# Fitting a nanobody to a YCII-related domain

A surface built from helix flanks, a strand and loops poses a problem of shape and solvation. A binder has to cover exposed hydrophobic groups and flat backbone without stranding the charged side chains among them. Here that surface belongs to a YCII-related domain-containing protein from Hyphomicrobiales, and the binder is a 125-residue nanobody. The structures are all modelled, and each outcome comes from comparing computed interfaces, with nothing measured.

Target: MAGNDGPRETTAPTIFHCRLIPPRPDFAFTLTEEERELMGRHADYLRGKLAEGTMILAGPVADPAGPWGLLILRVGSEAEARAVTDGDPVSNSGRGFRYEILPLISAIL

Starting nanobody: DVQLVESGGGSVQAGGSLRLSCAASGKIDGSYVLGWFRQAPGKEREGVAAGLFGYDIKYYADSVKGRFTVSLDNAENTVYLQMNSLKPEDTALYYCAAQPLNFGGSDEEPGPAYWGQGTQVTVSS

Predicted complex (target, then binder):
Amino acid sequence: MAGNDGPRETTAPTIFHCRLIPPRPDFAFTLTEEERELMGRHADYLRGKLAEGTMILAGPVADPAGPWGLLILRVGSEAEARAVTDGDPVSNSGRGFRYEILPLISAIL
Amino acid sequence: DVQLVESGGGSVQAGGSLRLSCAASGKIDGSYVLGWFRQAPGKEREGVAAGLFGYDIKYYADSVKGRFTVSLDNAENTVYLQMNSLKPEDTALYYCAAQPLNFGGSDEEPGPAYWGQGTQVTVSS
Repeated sequence: MAGNDGPRETTAPTIFHCRLIPPRPDFAFTLTEEERELMGRHADYLRGKLAEGTMILAGPVADPAGPWGLLILRVGSEAEARAVTDGDPVSNSGRGFRYEILPLISAIL
Repeated sequence: DVQLVESGGGSVQAGGSLRLSCAASGKIDGSYVLGWFRQAPGKEREGVAAGLFGYDIKYYADSVKGRFTVSLDNAENTVYLQMNSLKPEDTALYYCAAQPLNFGGSDEEPGPAYWGQGTQVTVSS
């Protein structure tokens, strides 16, 4: 065998699909003023994560059952992904937002 | 900057119809939800009907389903509310609104919400 390029590291997932689920399906259409302000802080938080390279992209998904939020994170573990989503103002609002986090098995970037 | 101007309000007998119009003075980002709210005296403002029209996703309050229709004329940049089978309970000041869809992401800066000045609808029995 040709020379060893060093031991291969175990490839843990580094890309995570995060689904932000609103407290109700009609959330996007029935925002209160307080909810609108919260979503502004949410957007600011995500902009910070994009700038530091933690987040690759985010956007609302036009689901016929009601819009929800997509985040694609690049972090070293599911625990780190959870820490990012737990830091989101919506997660700390007590309003019933939830994040579902799943690793991507592979990614084309 | 965008201004929203409502028109088409007025007085009708119960069972009648009205069509409200909301003309936007400038381009509204496609990520905005466009729709209608109403407020009766002494009550909180409530959502009536709205849409994410580029994706054919619409919302109607239970109290207006089957009677009201929200639509968008892209060429005229105008949102309509067709109100049929009107009831005295529909009496309110109706506001057009364009609100950013910052849910799960946004442009570089959260956009402002835009609100019209309102148009009165009065339904007599």

Numbering runs sequentially along each chain, without an antibody scheme. At the outset, the binder's Val33 in CDR1 and Ala50, Ile57 and Tyr59 in CDR2 surround target Phe29, while Tyr55 meets target Ala62. In CDR3, Leu101 touches target Ala28 and Pro60, and Phe103 lies among target Leu20, Pro22, Met39, Pro67 and Trp68. Each variant is compared with its parent, the best design up to that point.

## Tyr59Asn

Introduced into this binder, Tyr59Asn is predicted to be neutral for binding. The CDR2 tyrosine spans target Asp26, Phe29 and Thr30, whereas the shorter asparagine reaches only Phe29. Binder Phe103 picks up target Phe27, which may offset the loss. The parent stays.

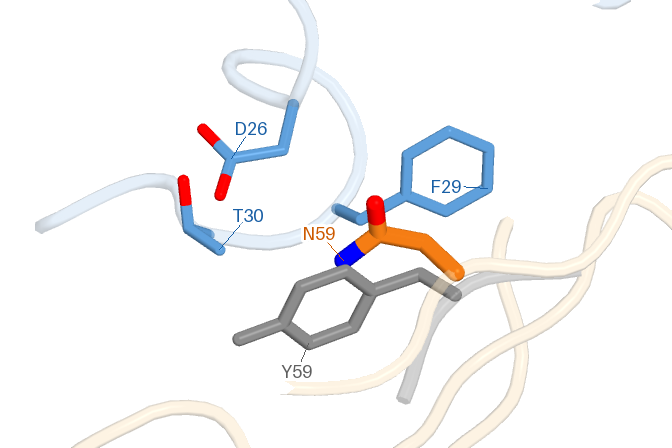
Tyr59Asn beside target Asp26, Phe29 and Thr30, with the old side chain gray, the new one orange and target residues blue. In every panel, a dashed line is a polar contact in that particular model; the description keeps to bonds found in a majority of the models.

## Gly51Arg + Tyr59Trp + Phe103Leu + Gly105Phe

Bearing Gly51Arg + Tyr59Trp + Phe103Leu + Gly105Phe, the binder is expected to hold the target with about unchanged strength. In CDR2, Arg51 only grazes target Phe29, as glycine did, and Trp59 adds a hydrogen bond to target Asp26. In CDR3, Leu103 shifts toward target Phe27 and Ala28, while Phe105 fills space by target His42, Leu46 and the Ala58–Pro60 strand. The extra coverage brings no net gain, and nothing is carried forward.

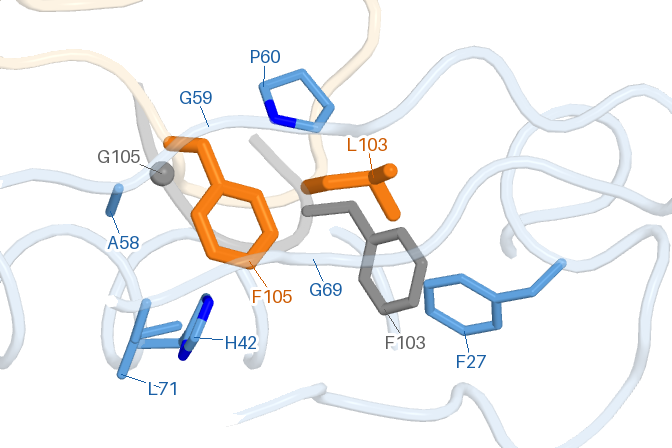
Phe103Leu + Gly105Phe with target Phe27, His42, Ala58, Gly59, Pro60, Gly69 and Leu71.

## Ser106Lys

Ser106Lys probably binds more tightly than the parent, going by the prediction. This CDR3 position merely brushes target Arg47 either way, and lysine adds a glancing approach to target Leu50. More happens nearby: binder Phe103 gains target Ala43 and a backbone hydrogen bond to Arg47, while binder Leu101 releases target Pro60. I would infer that the benefit comes from reseating the loop. This variant becomes the parent.

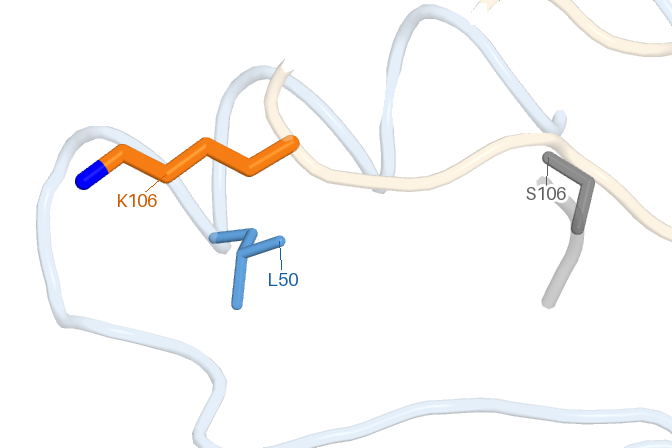
Ser106Lys near target Leu50, with the old binder laid onto the new pose.

## Pro112Lys

In this background, Pro112Lys is a predicted improvement for binding. Neither residue keeps a consistent hold on the target, but binder Gln99 now meets target Leu31 and binder Pro110 meets target Ala43. Removing proline's backbone restraint may let CDR3 settle against the surface. The swap is kept.

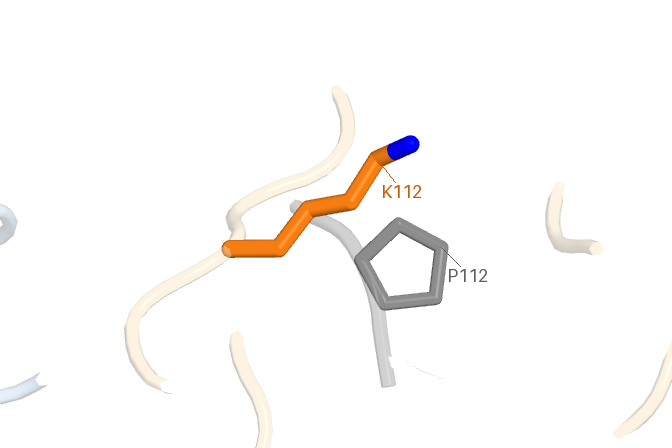
Pro112Lys, with no target residue near enough to draw.

## Phe103Tyr

With Phe103Tyr, the binder's computed binding is essentially unchanged. By now the parent's ring sits between the target helix bearing His42, Ala43 and Leu46 and the strand at Ala58 and Gly59. Tyrosine keeps this seat, reaches target Pro60 and hydrogen-bonds to His42. That bond may only repay the cost of taking the hydroxyl out of water. The parent stands.

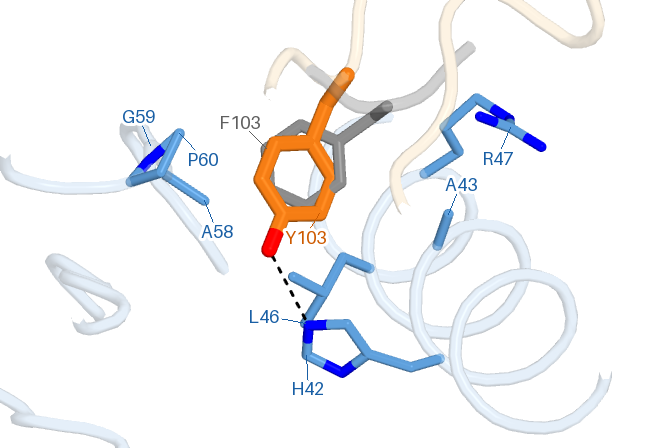
Phe103Tyr among target His42, Ala43, Leu46, Arg47, Ala58, Gly59 and Pro60.

## Gly51Val + Tyr59Ala + Leu101Met + Phe103Pro

Gly51Val + Tyr59Ala + Leu101Met + Phe103Pro is predicted to bind far more loosely than the parent. Val51 still only skims target Phe29, and Met101 preserves leucine's contacts. Ala59 gives up target Asp26 and Thr30, and framework Phe37 also loses Thr30. Pro103 keeps target Ala43 and makes a backbone hydrogen bond to Arg47, but vacates the groove between helix and strand. That vacancy is a plausible cause, though it is not isolated. The set is dropped.

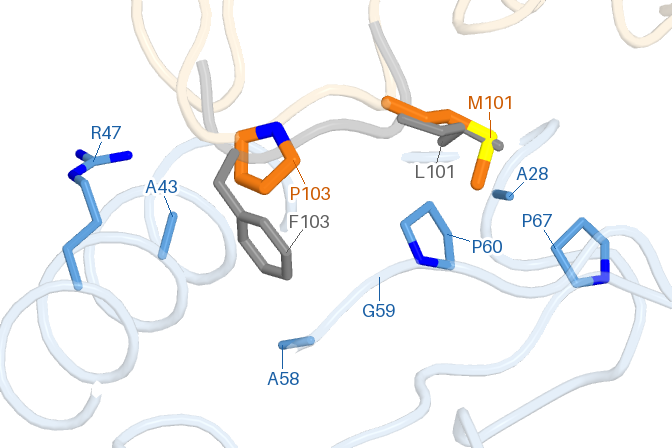
Phe103Pro + Leu101Met with target Ala28, Ala43, Arg47, Ala58, Gly59, Pro60 and Pro67.

## Asn102Asp + Phe103Tyr + Gly105Ser + Gly111Phe

Introduced together into CDR3, Asn102Asp + Phe103Tyr + Gly105Ser + Gly111Phe improves predicted binding. Positions 102 and 105 make no lasting contact before or after. Tyr103 again hydrogen-bonds to target His42. Where glycine only approached target Arg36 and Gly40, Phe111 rests against Met39, whose flexible thioether suits an aromatic face. Binder Gln99 trades target Leu31 for a hydrogen bond to the Ala28 backbone.

Tyr103 was neutral alone, so the gain presumably needs something among its companions. Phe111 is an attractive candidate, but is never tested separately. All four swaps enter the parent.

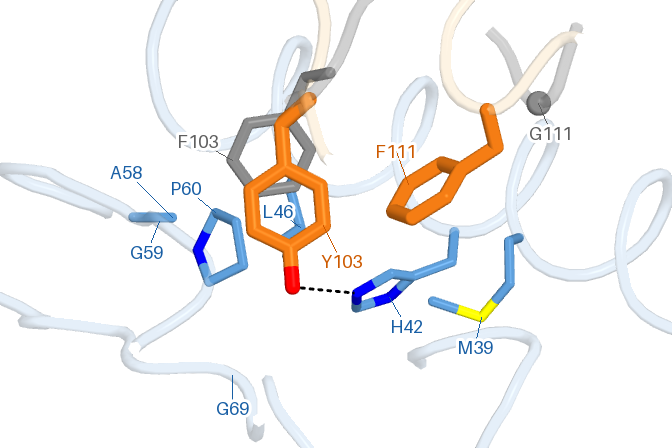
Phe103Tyr + Gly111Phe with target Met39, His42, Leu46, Ala58, Gly59, Pro60 and Gly69.

## Leu52Val

Carrying Leu52Val, the binder is predicted to bind less strongly. Both CDR2 side chains touch target Phe29, but in the variant, binder Leu101 loses target Pro60. The shorter, β-branched valine may support the neighbouring packing less well. Leucine stays.

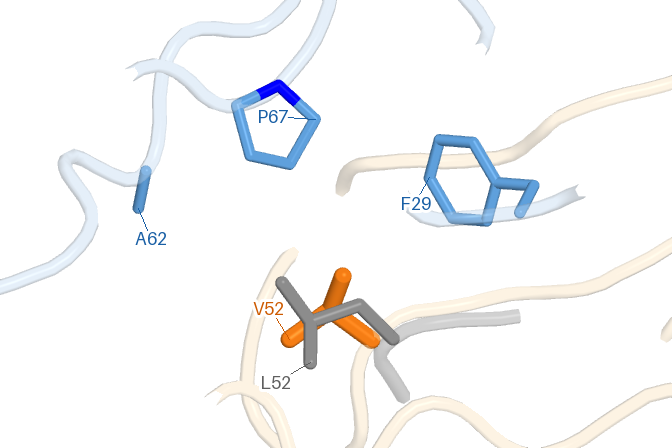
Leu52Val near target Phe29, Ala62 and Pro67.

## Tyr59Ile

Tyr59Ile is probably looser than the parent in the model. Isoleucine retains target Phe29 but loses Asp26 and Thr30. Asparagine shed the same contacts without penalty in an earlier parent, so their loss is an incomplete explanation. Isoleucine's branched, nonpolar shape or the changed background may matter. Tyrosine is retained.

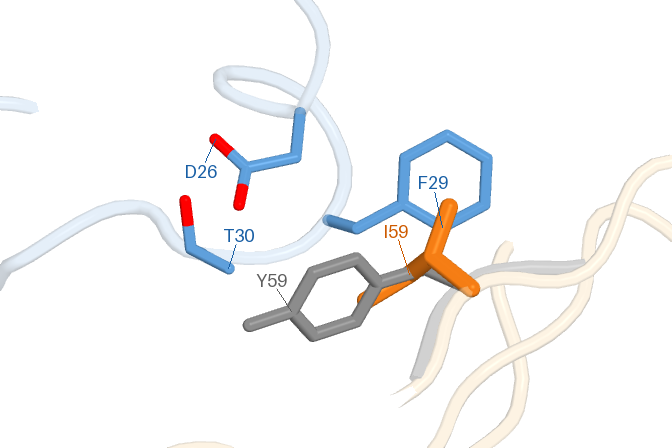
Tyr59Ile beside target Asp26, Phe29 and Thr30.

## Tyr55Glu

Placed in CDR2, Tyr55Glu is a setback for predicted binding. The ring lay against target Ala62, which glutamate hardly reaches. Binder Leu52, Leu101 and Tyr103 also lose target Phe29, Pro67 and Pro60, respectively. A carboxylate is a poor cover for a methyl group, and nearby target Asp63 may repel it. The swap is discarded.

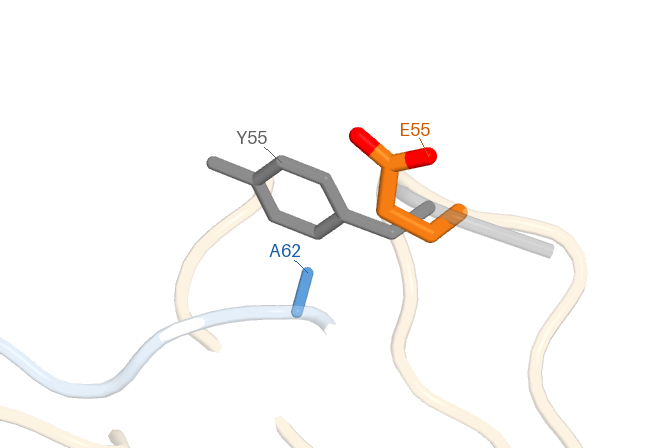
Tyr55Glu next to target Ala62.

## Tyr55Phe + Tyr103Phe + Phe111Trp + Ala113Trp

Bearing Tyr55Phe + Tyr103Phe + Phe111Trp + Ala113Trp, the binder has a weaker computed grip. Phe55 and Trp111 keep target Ala62 and Met39. Phe103 loses target His42 and Pro60 while gaining a backbone hydrogen bond to Arg47, and Trp113 contacts target Leu31 in place of Arg36. Binder Gln99 loses its hydrogen bonds to target Ala28 and Arg36. The added bulk may displace CDR3, but no single swap can be blamed. The parent is unchanged.

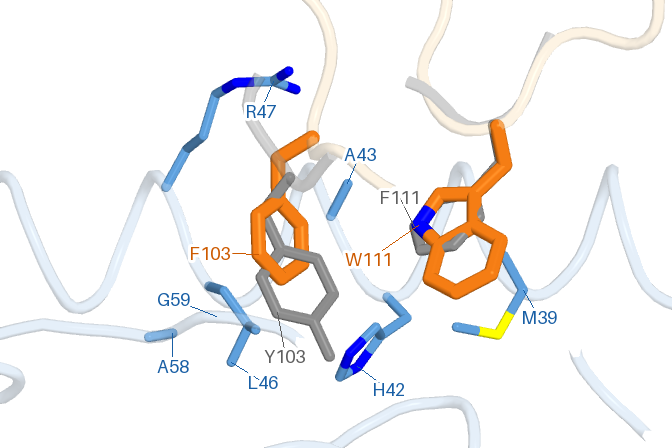
Tyr103Phe + Phe111Trp with target Met39, His42, Ala43, Leu46, Arg47, Ala58 and Gly59.

## Tyr59His

Tyr59His is probably indistinguishable from the parent in predicted affinity. The imidazole covers target Asp26, Phe29 and Thr30 as tyrosine does and hydrogen-bonds to Asp26, while binder Gln99 loses its bond to target Ala28. A flat polar ring seems an adequate substitute, but it is not adopted.

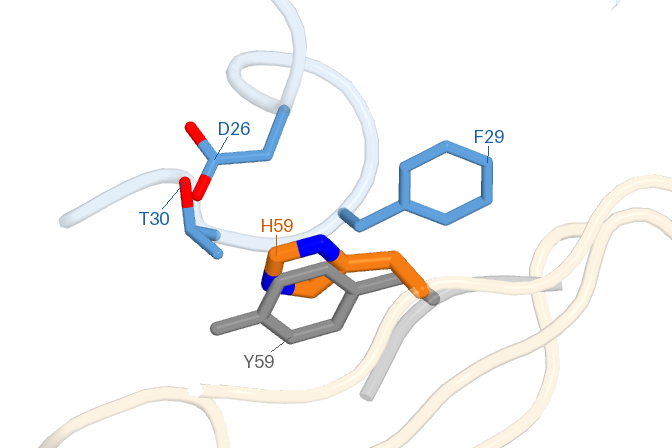
Tyr59His beside target Asp26, Phe29 and Thr30.

## Leu52Thr + Tyr59Phe + Leu101Val + Tyr103Ile

Introduced as a set, Leu52Thr + Tyr59Phe + Leu101Val + Tyr103Ile is a large predicted setback. Thr52 and Phe59 preserve their predecessors' contacts, but Val101 loses target Ala28 and Pro67, and binder Ile57 loses target Pro64. Ile103 keeps target Ala43 while abandoning His42, Leu46 and the strand. New backbone hydrogen bonds, from binder Ile103 and Ser105 to target Arg47 and from Phe111 to target Arg36, apparently cannot replace the lost packing. The set is rejected.

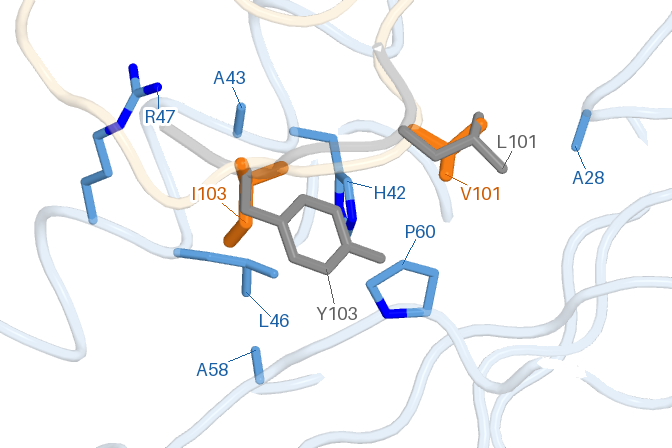
Tyr103Ile + Leu101Val with target Ala28, His42, Ala43, Leu46, Arg47, Ala58 and Pro60.

## Tyr59Trp

With Tyr59Trp alone, the binder is expected to bind about as strongly as before. The indole covers the same target Asp26, Phe29 and Thr30, while binder Leu52 loses Phe29 and Gln99 loses its bond to target Ala28. The larger ring finds no new partner, and the parent stays.

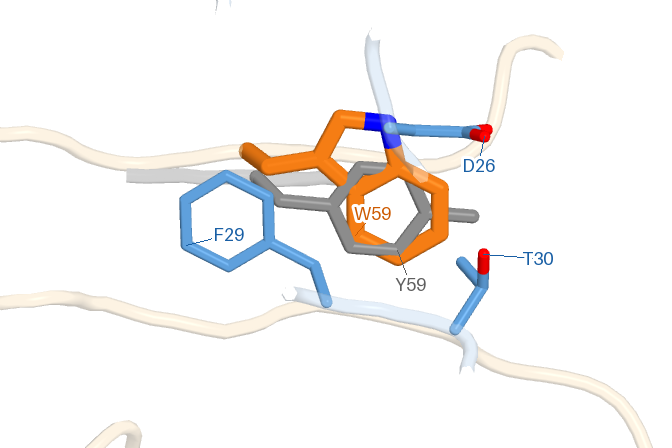
Tyr59Trp beside target Asp26, Phe29 and Thr30.

## Pro110Glu

Pro110Glu is likely looser than the parent, as computed. Proline rests on target Ala43, whereas glutamate finds no stable partner. Binder Tyr103 loses target His42, hydrogen bond included, and gains Met39, while binder Gln99 exchanges target Ala28 for Leu31. This proline probably both covers the helix and braces CDR3, and it is retained.

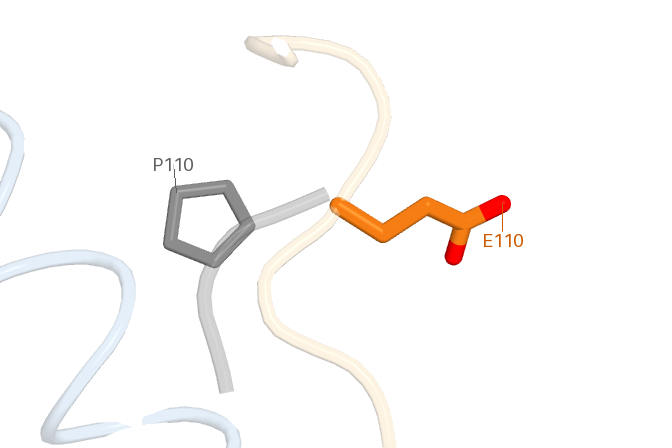
Pro110Glu with the old binder laid onto the new pose and no target residue close enough to draw.

## Ala50Arg

Introduced into CDR2, Ala50Arg is a neutral change for modelled binding. Arginine keeps alanine's contact with target Phe29 and adds a hydrogen bond to its backbone, and binder Pro110 gains target Gly40. However, binder Gln99 loses its bonds to target Ala28 and Arg36, and Ala113 leaves Arg36. Gains and losses seem to cancel, so alanine stays.

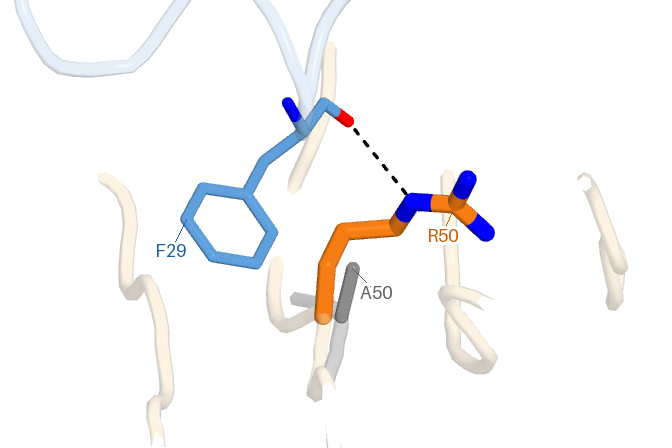
Ala50Arg against target Phe29.

## Leu101Tyr

Bearing Leu101Tyr, the binder shows much the same predicted strength. The CDR3 tyrosine keeps target Ala28 and Pro60 but loses Pro67, and binder Gln99 again lets go of Ala28. This nonpolar patch seems to accept a ring without rewarding it. The swap is not kept.

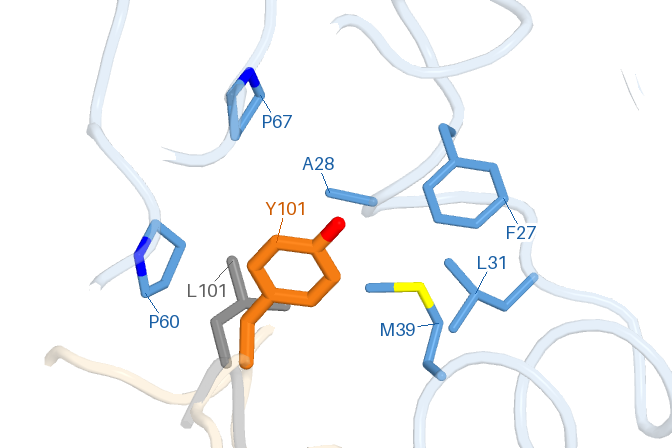
Leu101Tyr among target Phe27, Ala28, Leu31, Met39, Pro60 and Pro67.

## Ile57Val + Gln99Leu + Leu101Tyr + Ala113Gly

Ile57Val + Gln99Leu + Leu101Tyr + Ala113Gly comes out far looser than the parent in the prediction. Val57 retains target Phe29, Ala62 and Pro64 and adds Asp63, and Tyr101 behaves as it did alone. Leu99 cannot make glutamine's hydrogen bonds to target Ala28 and Arg36, and Gly113 loses Arg36 too. Those losses are suspects, but the Ala50Arg variant tolerated them, perhaps through its compensating contacts, so the cause remains unresolved. The set is dropped.

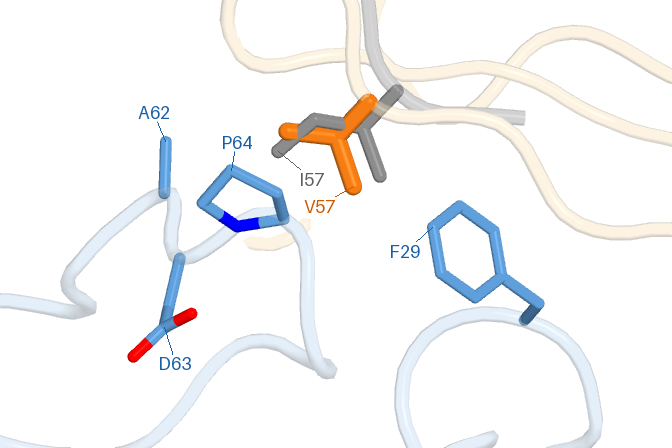
Ile57Val with target Phe29, Ala62, Asp63 and Pro64.

## What this target wants

The best design carries Asn102Asp + Phe103Tyr + Gly105Ser + Ser106Lys + Gly111Phe + Pro112Lys, all in CDR3. Its interface is modelled with confidence, and its predicted binding is far better than the starting nanobody's.

Final nanobody: DVQLVESGGGSVQAGGSLRLSCAASGKIDGSYVLGWFRQAPGKEREGVAAGLFGYDIKYYADSVKGRFTVSLDNAENTVYLQMNSLKPEDTALYYCAAQPLDYGSKDEEPFKAYWGQGTQVTVSS

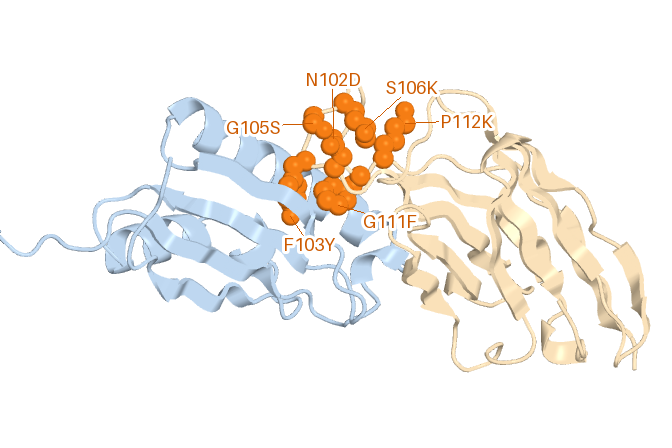
The final complex, with the target pale blue, the binder pale orange and side chains that differ from the start as orange spheres.

The predictions favor a largely hydrophobic collar around target Phe29, formed by binder Val33, Ala50, Leu52, Ile57 and Tyr59, with Tyr55 covering target Ala62. Position 59 accepts tyrosine, histidine or tryptophan, and accepted asparagine in the starting background.

In CDR3, they favor an aromatic ring at 103 between the target's His42 helix and Ala58–Pro60 strand, and leucine or tyrosine at 101 over target Ala28 and Pro60. Pro110 sits on target Ala43, and Phe111 on Met39. Polar Gln99 and small Ala113 attend to target Arg36, though neither is tested alone. The lysines at 106 and 112 appear to help indirectly, through how the loop sits.

The computed results argue against glutamate at 55 or 110, valine at 52 and isoleucine at 59. Combinations that empty the groove at 103 or strip the side-chain contacts at 99 and 113 fare especially badly. An added hydrogen bond or a larger ring is not enough by itself to improve predicted binding, so each swap is best judged along with what it does to the rest of the interface.